Client: How can an antibody meet a surface where positive and negative side chains sit close together beside exposed hydrophobic ones? My target is a CoA-binding domain-containing protein from Ignavibacteria.

Target sequence: MILELTCKILKESKTVAVVGISNKMERDSGRIAELLKRRGYDVVGVHPTLKEVFGIPVYASLKDIPHKIDLVDVFLSSDKVPMIMDDVLAIKPKYLWFQFGVINDEAASLAEQNGIPTVQNRCVAIELNVC

Starting antibody Fv: VH: EVQLQESGPSLVKPSQTLSLTCSVTGDSQSAYRLSWIRKFPGNKLEYMGYIDILGSTDYHPSLKSRISITRDTSKNQHYLQLSSVTTEDTATYYCANKNGEYWGEGTLVTVSA VL: DIVLTQSPATLSVTPGDSVSLSCRASQSIDNDLHWYQQKSHESPRLLIKYASRSMSGIPSRFSGSGSGTDFTLSINSVETEDFGMYFCQQSESDTFTFGGGTKLEIK

Predicted starting complex, target first:
Amino acid sequence: MILELTCKILKESKTVAVVGISNKMERDSGRIAELLKRRGYDVVGVHPTLKEVFGIPVYASLKDIPHKIDLVDVFLSSDKVPMIMDDVLAIKPKYLWFQFGVINDEAASLAEQNGIPTVQNRCVAIELNVC
Amino acid sequence: EVQLQESGPSLVKPSQTLSLTCSVTGDSQSAYRLSWIRKFPGNKLEYMGYIDILGSTDYHPSLKSRISITRDTSKNQHYLQLSSVTTEDTATYYCANKNGEYWGEGTLVTVSA
Amino acid sequence: DIVLTQSPATLSVTPGDSVSLSCRASQSIDNDLHWYQQKSHESPRLLIKYASRSMSGIPSRFSGSGSGTDFTLSINSVETEDFGMYFCQQSESDTFTFGGGTKLEIK
């Protein structure tokens, strides 16, 4: 059941914003964004100061992205998720995804109440591998 | 609470393959990405290598011809194999999550004839 | 690979002294430098990430500074439980490496 939802999200998404994208070798977000790009997704990053990670253009906020986003993929700590929720609701992506270790039931409920199905504590790379 | 535990033989003969298992409990994320580190007599640490979330491995160049790091995510286990060991491979072997927050207790492996 | 040179190799101090431990990288590693403590018969303990970010639960007497090639771990007013080995580790390149270590011992 959760596998069906995650595979549906990944099949129906073309544009992805990776929030909390990093070029640090110990972090997953840059390598996962790179994987998504290799799998044919149109990927951008979101980070307050970075302009590019592994050839992926990076914007300071979700609202700065000049095109529609299907999937917002979040690598922020759980307590920082609320910081982006106004932007998420403003840009109205098809789906919201919280990566491993990112769990915020209040933010997820807010997204769901606004018609944005939300996955928590899952990795897009792992789910792609089984879809 | 995340727990990491190394297991395997404590004595290995020269030219054999050293094989260790790291079992992970308390955090399913660590089942996907883990590092192996060893401490030599004389208190020197060597970062042997890691496996990342995508299953890609990176190894210390001095070990690249002899090392294999693998995982079985269904068992929450990671494996280290080091072939063609010599007495210079005698060390305490640790597994740790990639960002270094959680470490196993370590296991002493002695390579001796 | 990136070589980390730690100095001094051994530092003998009395509890209450303040000390600085040095780590020098063979090339710029930005802030991708981390500090570990290892006491006798224990596993390494992560103290500082990314040169200056203290981990949760680490006493405030530990602090890190530096960027590029020169990094410092400072311990203000050393306590008896602080004696042991200190290692720096870099994550700038794909191949992570440790420094040679500094032994902090009682004078």
């Amino acid at each position: 059941m959760i596998l069906e939802l995650t595979c549906k999200i990944l099949k129906e998404s073309k544009t992805v914003a990776v929030v909390g994208i990093s070029n640090k070798m110990e972090r997953d977000s840059g390598r996962i964004a790179e994987l998504l790009k290799r799998r044919g997704y149109d990927v951008v990053g979101v980070h307050p100061t970075l302009k590019e990670v592994f050839g992926i253009p990076v914007y300071a906020s979700l609202k700065d992205i000049p095109h529609k986003i299907d999937l917002v993929d979040v690598f922020l700590s759980s307590d920082k998720v609320p910081m982006i929720m106004d932007d998420v609701l403003a840009i109205k992506p098809k789906y919201l995804w919280f990566q491993f270790g990112v769990i915020n039931d209040e933010a997820a409920s807010l997204a769901e109440q606004n018609g944005i199905p939300t996955v928590q504590n899952r990795c897009v790379a792992i789910e792609l591998n089984v879809c | 609470e995340v727990q990491l535990q190394e297991s395997g033989p404590s004595l290995v003969k020269p030219s054999q393959t050293l094989s260790l298992t790291c079992s992970v409990t308390g955090d399913s994320q660590s089942a996907y990405r883990l590092s192996w580190i060893r401490k030599f007599p004389g208190n020197k640490l060597e970062y042997m290598g890691y496996i990342d979330i995508l299953g890609s491995t990176d190894y210390h160049p001095s070990l690249k011809s002899r090392i294999s790091i693998t995982r079985d995510t269904s068992k929450n286990q990671h494996y280290l194999q080091l072939s063609s060991v010599t007495t210079e491979d005698t060390a305490t072997y640790y597994c740790a999550n990639k960002n270094g927050e959680y470490w196993g207790e370590g296991t002493l492996v002695t390579v001796s004839a | 690979d990136i070589v980390l040179t730690q100095s001094p190799a051994t530092l003998s101090v009395t509890p209450g002294d303040s000390v600085s431990l040095s780590c020098r990288a063979s090339q710029s590693i930005d802030n991708d430098l981390h500090w570990y403590q290892q006491k006798s018969h224990e596993s390494p303990r992560l103290l500082i990430k990314y040169a200056s970010r203290s981990m949760s639960g680490i006493p405030s007497r530990f602090s890190g500074s530096g960027s590029g090639t020169d990094f410092t771990l400072s311990i203000n007013s050393v306590e008896t439980e602080d004696f042991g080995m200190y290692f720096c580790q870099q994550s700038e390149s794909d191949t992570f490496t440790f420094g040679g270590g500094t032994k902090l011992e009682i004078k």

Consultant: It has to pair with each charge without repelling its neighbours, while covering the greasy surface. Every structure here is computed, and every effect rests on a model's assessment of the interface rather than on measurement. Numbering is sequential along each chain, not by an antibody scheme.

Client: Does heavy-chain p.Lys98Arg/light-chain p.Gln89Lys reduce affinity for the target?

Consultant: Yes, predicted affinity falls sharply. Heavy-chain Lys98 in CDR-H3 hydrogen-bonds to the backbone of target Met25, and light-chain Gln89 in CDR-L3 grazes target Glu26. The variant has no reliable pose, so crowding by bulkier, positive side chains is only a guess.

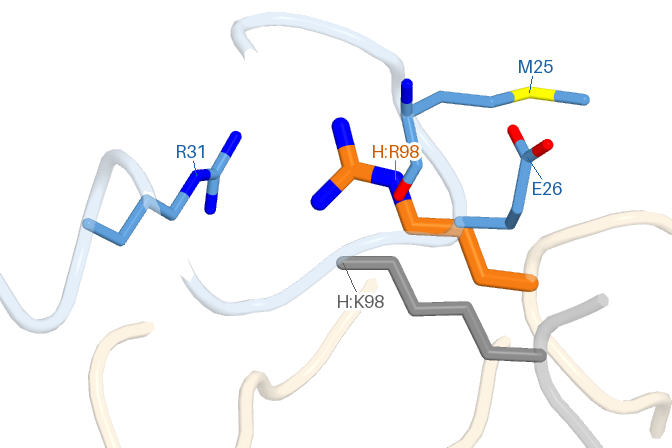
Heavy-chain p.Lys98Arg with target Met25, Glu26 and Arg31; the old side chain is gray, the new orange and the target's residues blue. The close-ups each come from a single predicted structure, whose polar contacts are dashed; some don't hold up in repeat predictions, and the text doesn't count them.

Client: Would heavy-chain p.Ser56Asp/light-chain p.Asp94Asn bind any differently from the parent sequence, our best so far?

Consultant: Yes, more strongly by prediction, and it becomes the parent sequence. Heavy-chain Ser56 in CDR-H2 has no steady contact, whereas aspartate forms a salt bridge with target Arg31. Light-chain position 94 gives up its own bridge to that arginine and just brushes target Met25. CDR-H2 may be the better place for the charge, though the edits aren't separated.

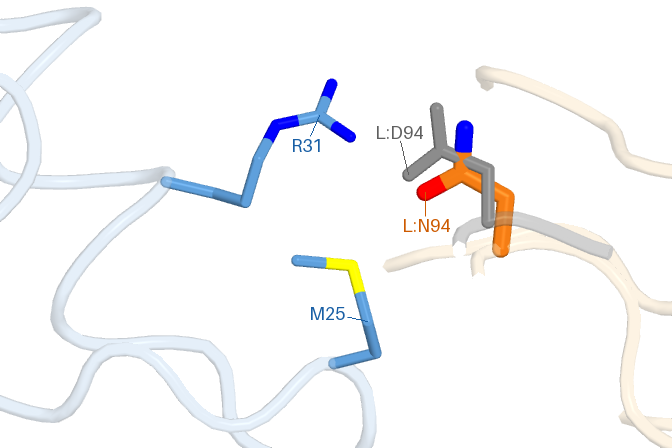
Light-chain p.Asp94Asn with target Met25 and Arg31.

Client: How would heavy-chain p.Tyr32Trp/light-chain p.Lys49Tyr change the interaction?

Consultant: It would be expected to weaken it greatly. Heavy-chain Tyr32 in CDR-H1 rests against target Phe100 and Ile126, while light-chain framework Lys49 pairs with target Glu26. No dependable pose emerges. Tryptophan may be too large, and tyrosine cannot replace a salt bridge.

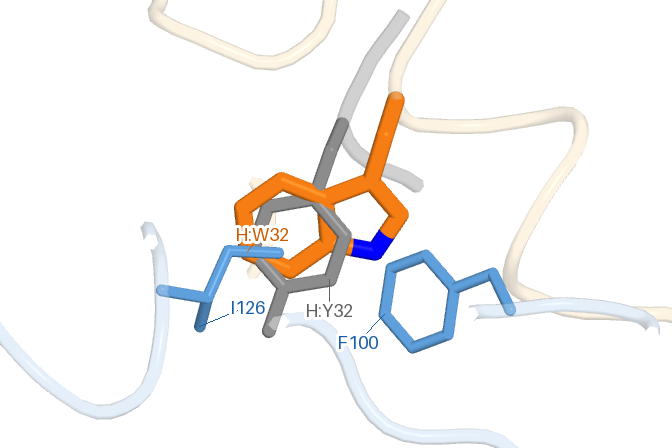
Heavy-chain p.Tyr32Trp with target Phe100 and Ile126.

Client: Does heavy-chain p.Gln29Leu/light-chain p.Asn94Asp reduce affinity?

Consultant: Yes, modelled affinity drops steeply. Heavy-chain Gln29 in CDR-H1 lies against target Phe100, and light-chain Asn94 skims target Met25; their replacements cannot be placed confidently. Leucine lacks glutamine's polar tip, and the restored aspartate might oversupply negative charge now that heavy-chain Asp56 is present.

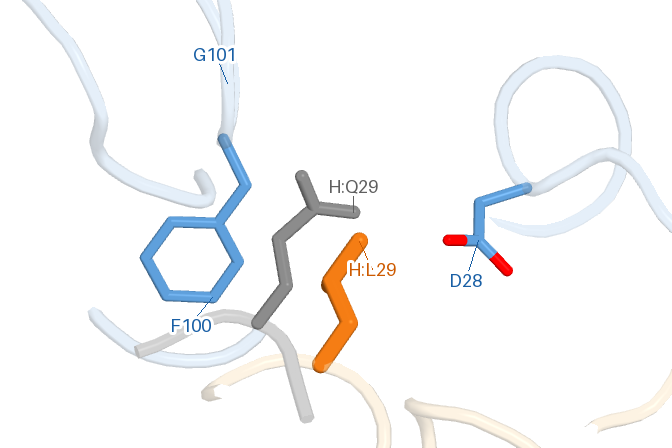
Heavy-chain p.Gln29Leu with target Asp28, Phe100 and Gly101.

Client: Would heavy-chain p.Ser28Asn/p.Tyr32Val bind any differently?

Consultant: Yes, far more weakly in the prediction. Heavy-chain Ser28 only grazes target Phe100 and Asn121, while heavy-chain Tyr32 covers target Phe100 and Ile126. The variant's pose is uncertain, but valine plausibly leaves that patch underfilled. Both larger and smaller replacements for this tyrosine fare badly, each alongside another edit.

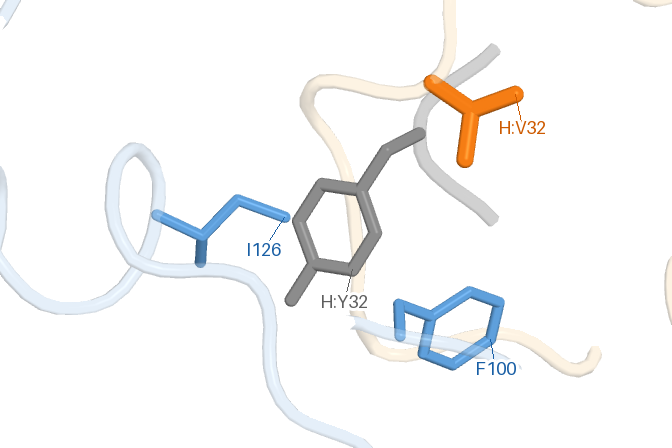
Heavy-chain p.Tyr32Val with target Phe100 and Ile126.

Client: How would light-chain p.Ser93Asn/p.Thr95Leu change the interaction?

Consultant: It would weaken it greatly, as modelled. Light-chain position 93 loses a faint touch on target Met25, and position 95 has no steady contact either way. Elsewhere, light-chain Asp30 loses its bridge to target Lys24, and light-chain His34 and Ser91 stop packing against target Glu26. The harm seems indirect, perhaps through a reshaped CDR-L3.

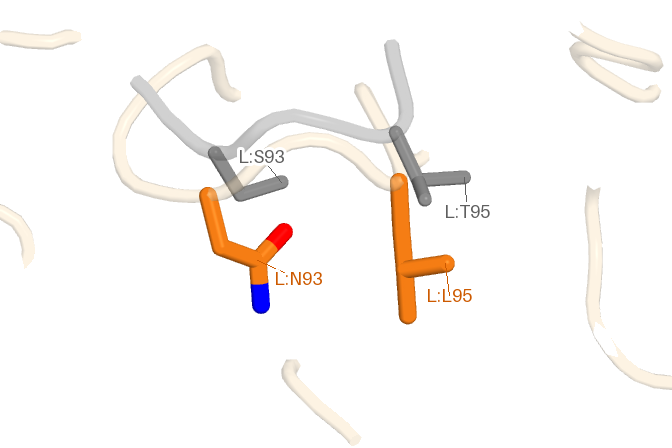
Light-chain p.Ser93Asn/p.Thr95Leu, with no target residue near enough to draw.

Client: Does light-chain p.Asn31Trp/p.Tyr50Glu reduce affinity?

Consultant: Yes, computed affinity decreases sharply. In CDR-L1, tryptophan loses the asparagine's hydrogen bond to target Lys24. In CDR-L2, glutamate trades the tyrosine's packing against target Lys24 and hydrogen bond to target Glu26 for a salt bridge with target Arg27. The pose shifts, and new contacts, including light-chain Glu92 with target Lys24, apparently don't compensate.

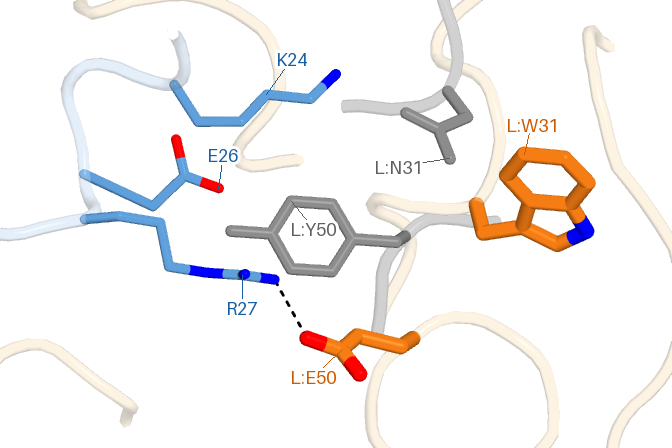
Light-chain p.Asn31Trp/p.Tyr50Glu with target Lys24, Glu26 and Arg27.

Client: Would heavy-chain p.Ser28Gly/light-chain p.Ser93Thr bind any differently?

Consultant: Yes, it is predicted to bind more weakly. Glycine loses the serine's slight contact with target Phe100 and Asn121, while threonine brushes target Met25 just as serine does. That casts suspicion on glycine, which offers no side chain and may loosen CDR-H1.

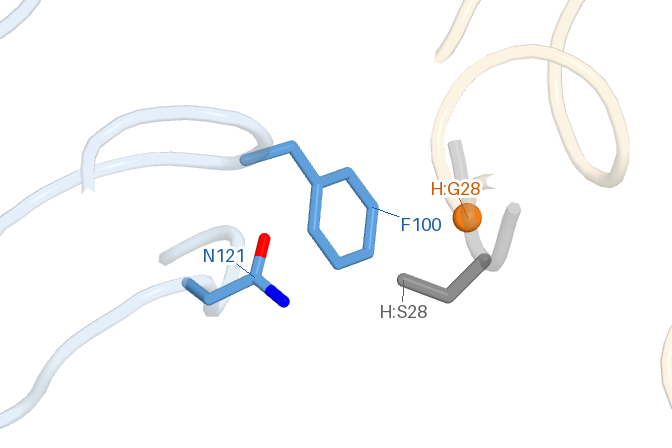
Heavy-chain p.Ser28Gly with target Phe100 and Asn121.

Client: How would heavy-chain p.Arg33Gly/light-chain p.Phe96Tyr change the interaction?

Consultant: It would severely weaken the predicted interaction. Heavy-chain Arg33 in CDR-H1 packs and pairs with target Asp28 and hydrogen-bonds to the backbone of target Glu26. Light-chain Phe96 in CDR-L3 sits against target Met25 and Glu26. No trustworthy pose remains; glycine cannot do the arginine's work, and the added hydroxyl may fit poorly.

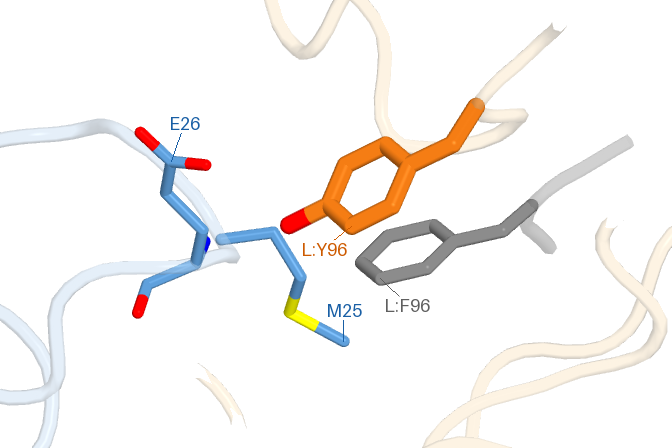
Light-chain p.Phe96Tyr with target Met25 and Glu26.

Client: Does heavy-chain p.Ser28Ala/p.Asp58Tyr reduce affinity?

Consultant: No, predicted affinity increases, and both edits join the parent sequence. Alanine settles against target Phe100, which serine hardly reaches. In CDR-H2, tyrosine hydrogen-bonds to target Arg31, where aspartate has no steady contact. Heavy-chain Lys98 also gains packing against target Glu26. A methyl group may suit the target's ring better than serine, asparagine or glycine does, though either edit could supply the gain.

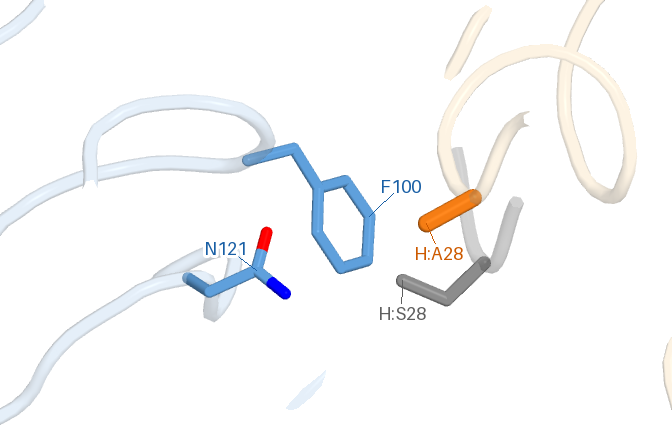
Heavy-chain p.Ser28Ala with target Phe100 and Asn121.

Client: Would heavy-chain p.Tyr50Glu/light-chain p.Asp32Glu bind any differently?

Consultant: Yes, far more weakly, as computed. Heavy-chain position 50 in CDR-H2 has no steady contact before or after. Light-chain Glu32 keeps the aspartate's packing and salt bridge with target Lys24, but its longer reach puts negative charge near target Glu26, suggesting repulsion. Light-chain Tyr50 also loses its packing against target Lys24, despite gaining a hydrogen bond to target Arg27.

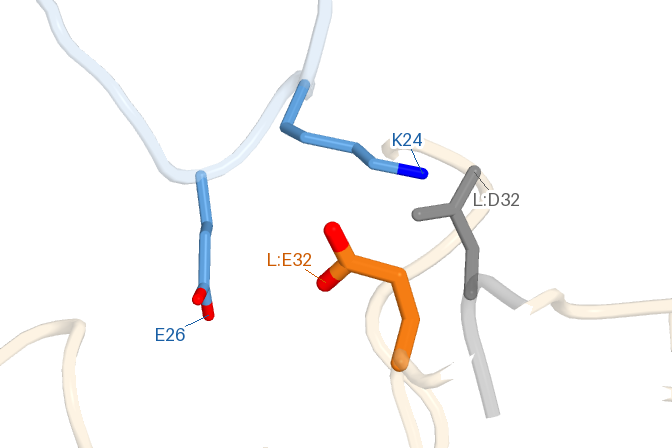
Light-chain p.Asp32Glu with target Lys24 and Glu26.

Client: How would heavy-chain p.Gln29Leu/p.Ile53Ala change the interaction?

Consultant: It would be expected to weaken it greatly. Leucine still lies against target Phe100 but loses the glutamine's hydrogen bond to its backbone. Heavy-chain Ile53 in CDR-H2 nestles among target Asp28, Ile32, Phe100 and Ile126, whereas alanine merely grazes the aspartate, probably leaving a hydrophobic gap. Both losses may matter.

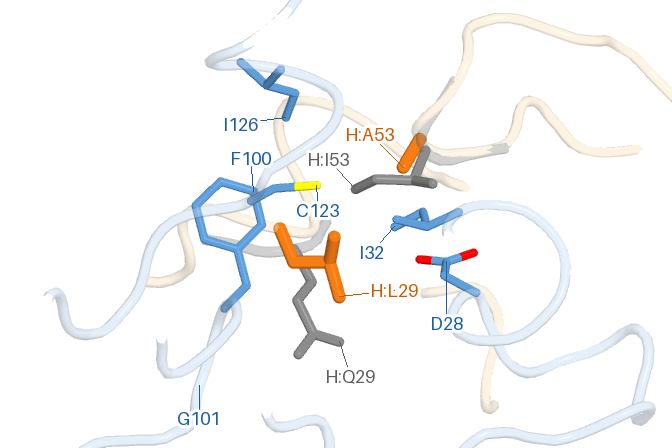
Heavy-chain p.Gln29Leu/p.Ile53Ala with target Asp28, Ile32, Phe100, Gly101, Cys123 and Ile126.

Client: Does heavy-chain p.Tyr50Glu/light-chain p.Asn31Gln reduce affinity?

Consultant: Yes, modelled affinity falls steeply. The glutamate gains only a glancing contact with target Arg31, and glutamine loses the asparagine's hydrogen bond to target Lys24. Light-chain Asp30, His34 and Phe96 also lose contacts with target Lys24, Glu26 and Met25, respectively. Amide reach may matter, but heavy-chain Glu50 now appears in two poor variants and may itself disturb the binding site.

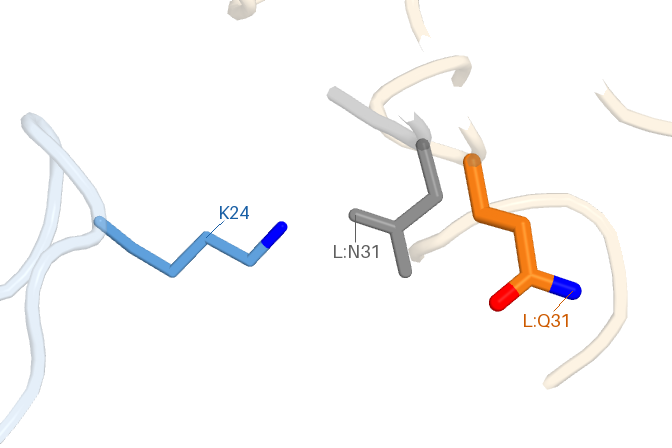
Light-chain p.Asn31Gln with target Lys24.

Client: Would heavy-chain p.Lys98Ala/light-chain p.Ser93Thr bind any differently?

Consultant: Yes, more strongly by prediction, so both edits enter the parent sequence. Alanine gives up the lysine's hydrogen bond to the backbone of target Met25 and only skims target Glu26. Heavy-chain Arg33 takes over that bond and the packing against target Glu26, while ceasing to pack against target Asp28. Heavy-chain Gln29 switches its hydrogen bond from target Phe100 to target Asp28, and light-chain His34 loses one to target Glu26. The threonine still just brushes target Met25 and also occurs in an earlier losing variant, so I suspect alanine helps by making room for the arginine.

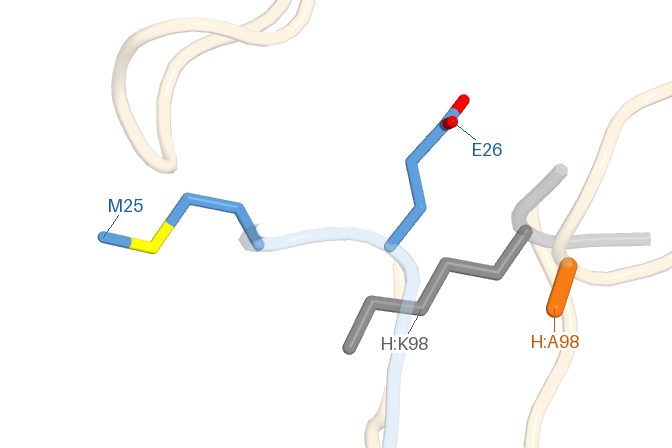
Heavy-chain p.Lys98Ala with target Met25 and Glu26.

Client: How would heavy-chain p.Leu54Tyr/light-chain p.Arg53Phe change the interaction?

Consultant: It would greatly weaken the computed interaction. In CDR-H2, tyrosine keeps the leucine's packing against target Arg31, bonds to its backbone and reaches target Leu35. In CDR-L2, phenylalanine makes no steady contact but removes a positive charge near target Arg27. Light-chain Ser91 loses packing against target Glu26, yet most changes look favorable, so the contacts don't explain this result.

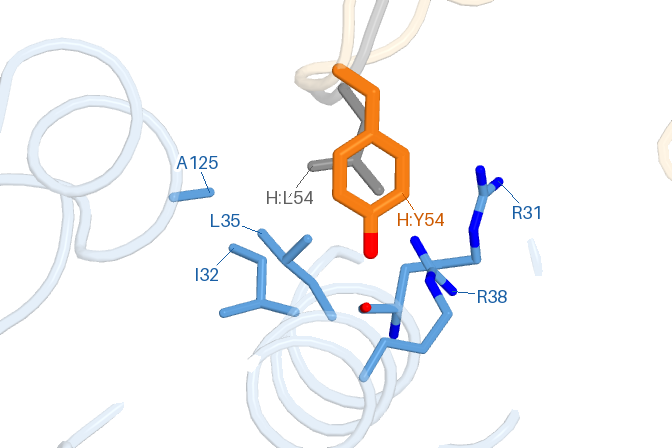
Heavy-chain p.Leu54Tyr with target Arg31, Ile32, Leu35, Arg38 and Ala125.

Client: Which design comes out best?

Consultant: The one carrying heavy-chain p.Ser28Ala/p.Ser56Asp/p.Asp58Tyr/p.Lys98Ala and light-chain p.Ser93Thr/p.Asp94Asn. Its interface is confidently modelled, and its predicted binding is far better than the starting design's.

Final sequence: VH: EVQLQESGPSLVKPSQTLSLTCSVTGDAQSAYRLSWIRKFPGNKLEYMGYIDILGDTYYHPSLKSRISITRDTSKNQHYLQLSSVTTEDTATYYCANANGEYWGEGTLVTVSA VL: DIVLTQSPATLSVTPGDSVSLSCRASQSIDNDLHWYQQKSHESPRLLIKYASRSMSGIPSRFSGSGSGTDFTLSINSVETEDFGMYFCQQSETNTFTFGGGTKLEIK

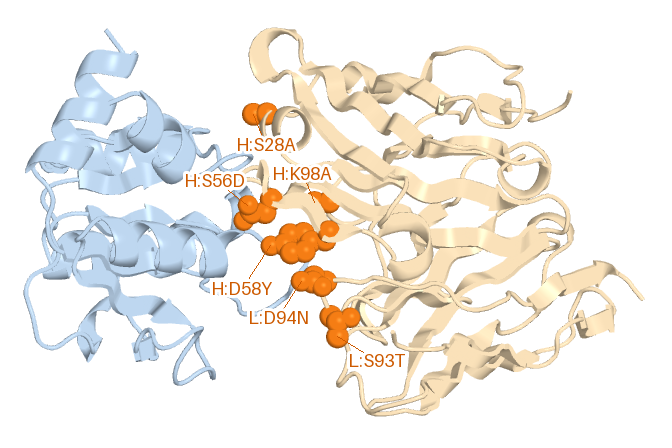
The whole final complex, with the target pale blue, the binder pale orange and side chains that differ from the start as orange spheres.

Client: What does this target want from a binder?

Consultant: The predictions favor close-fitting cover for target Phe100, Ile32 and Ile126, supplied by the heavy chain: small Ala28, polar-tipped Gln29, aromatic Tyr32 and branched Ile53. They favor surrounding target Arg31 with acidic heavy-chain Asp52 and Asp56, helped by packing from Leu54 and a hydrogen bond from Tyr58 of the same chain. Target Asp28 and the nearby backbone suit positive heavy-chain Arg33, with a small residue at heavy-chain position 98.

The light chain handles the mixed-charge loop. Its short Asn31 and Asp32 meet target Lys24, its Lys49 pairs with target Glu26, and its aromatic Tyr50 and Phe96 lie against that loop.

Because the edits come in pairs, single-position lessons remain inferences. Still, the predictions argue against resizing well-fitted side chains on the hydrophobic patch, putting glycine in CDR-H1, lengthening the partners of target Lys24, placing an acid at position 50 of either chain, or trusting a variant simply because it adds contacts.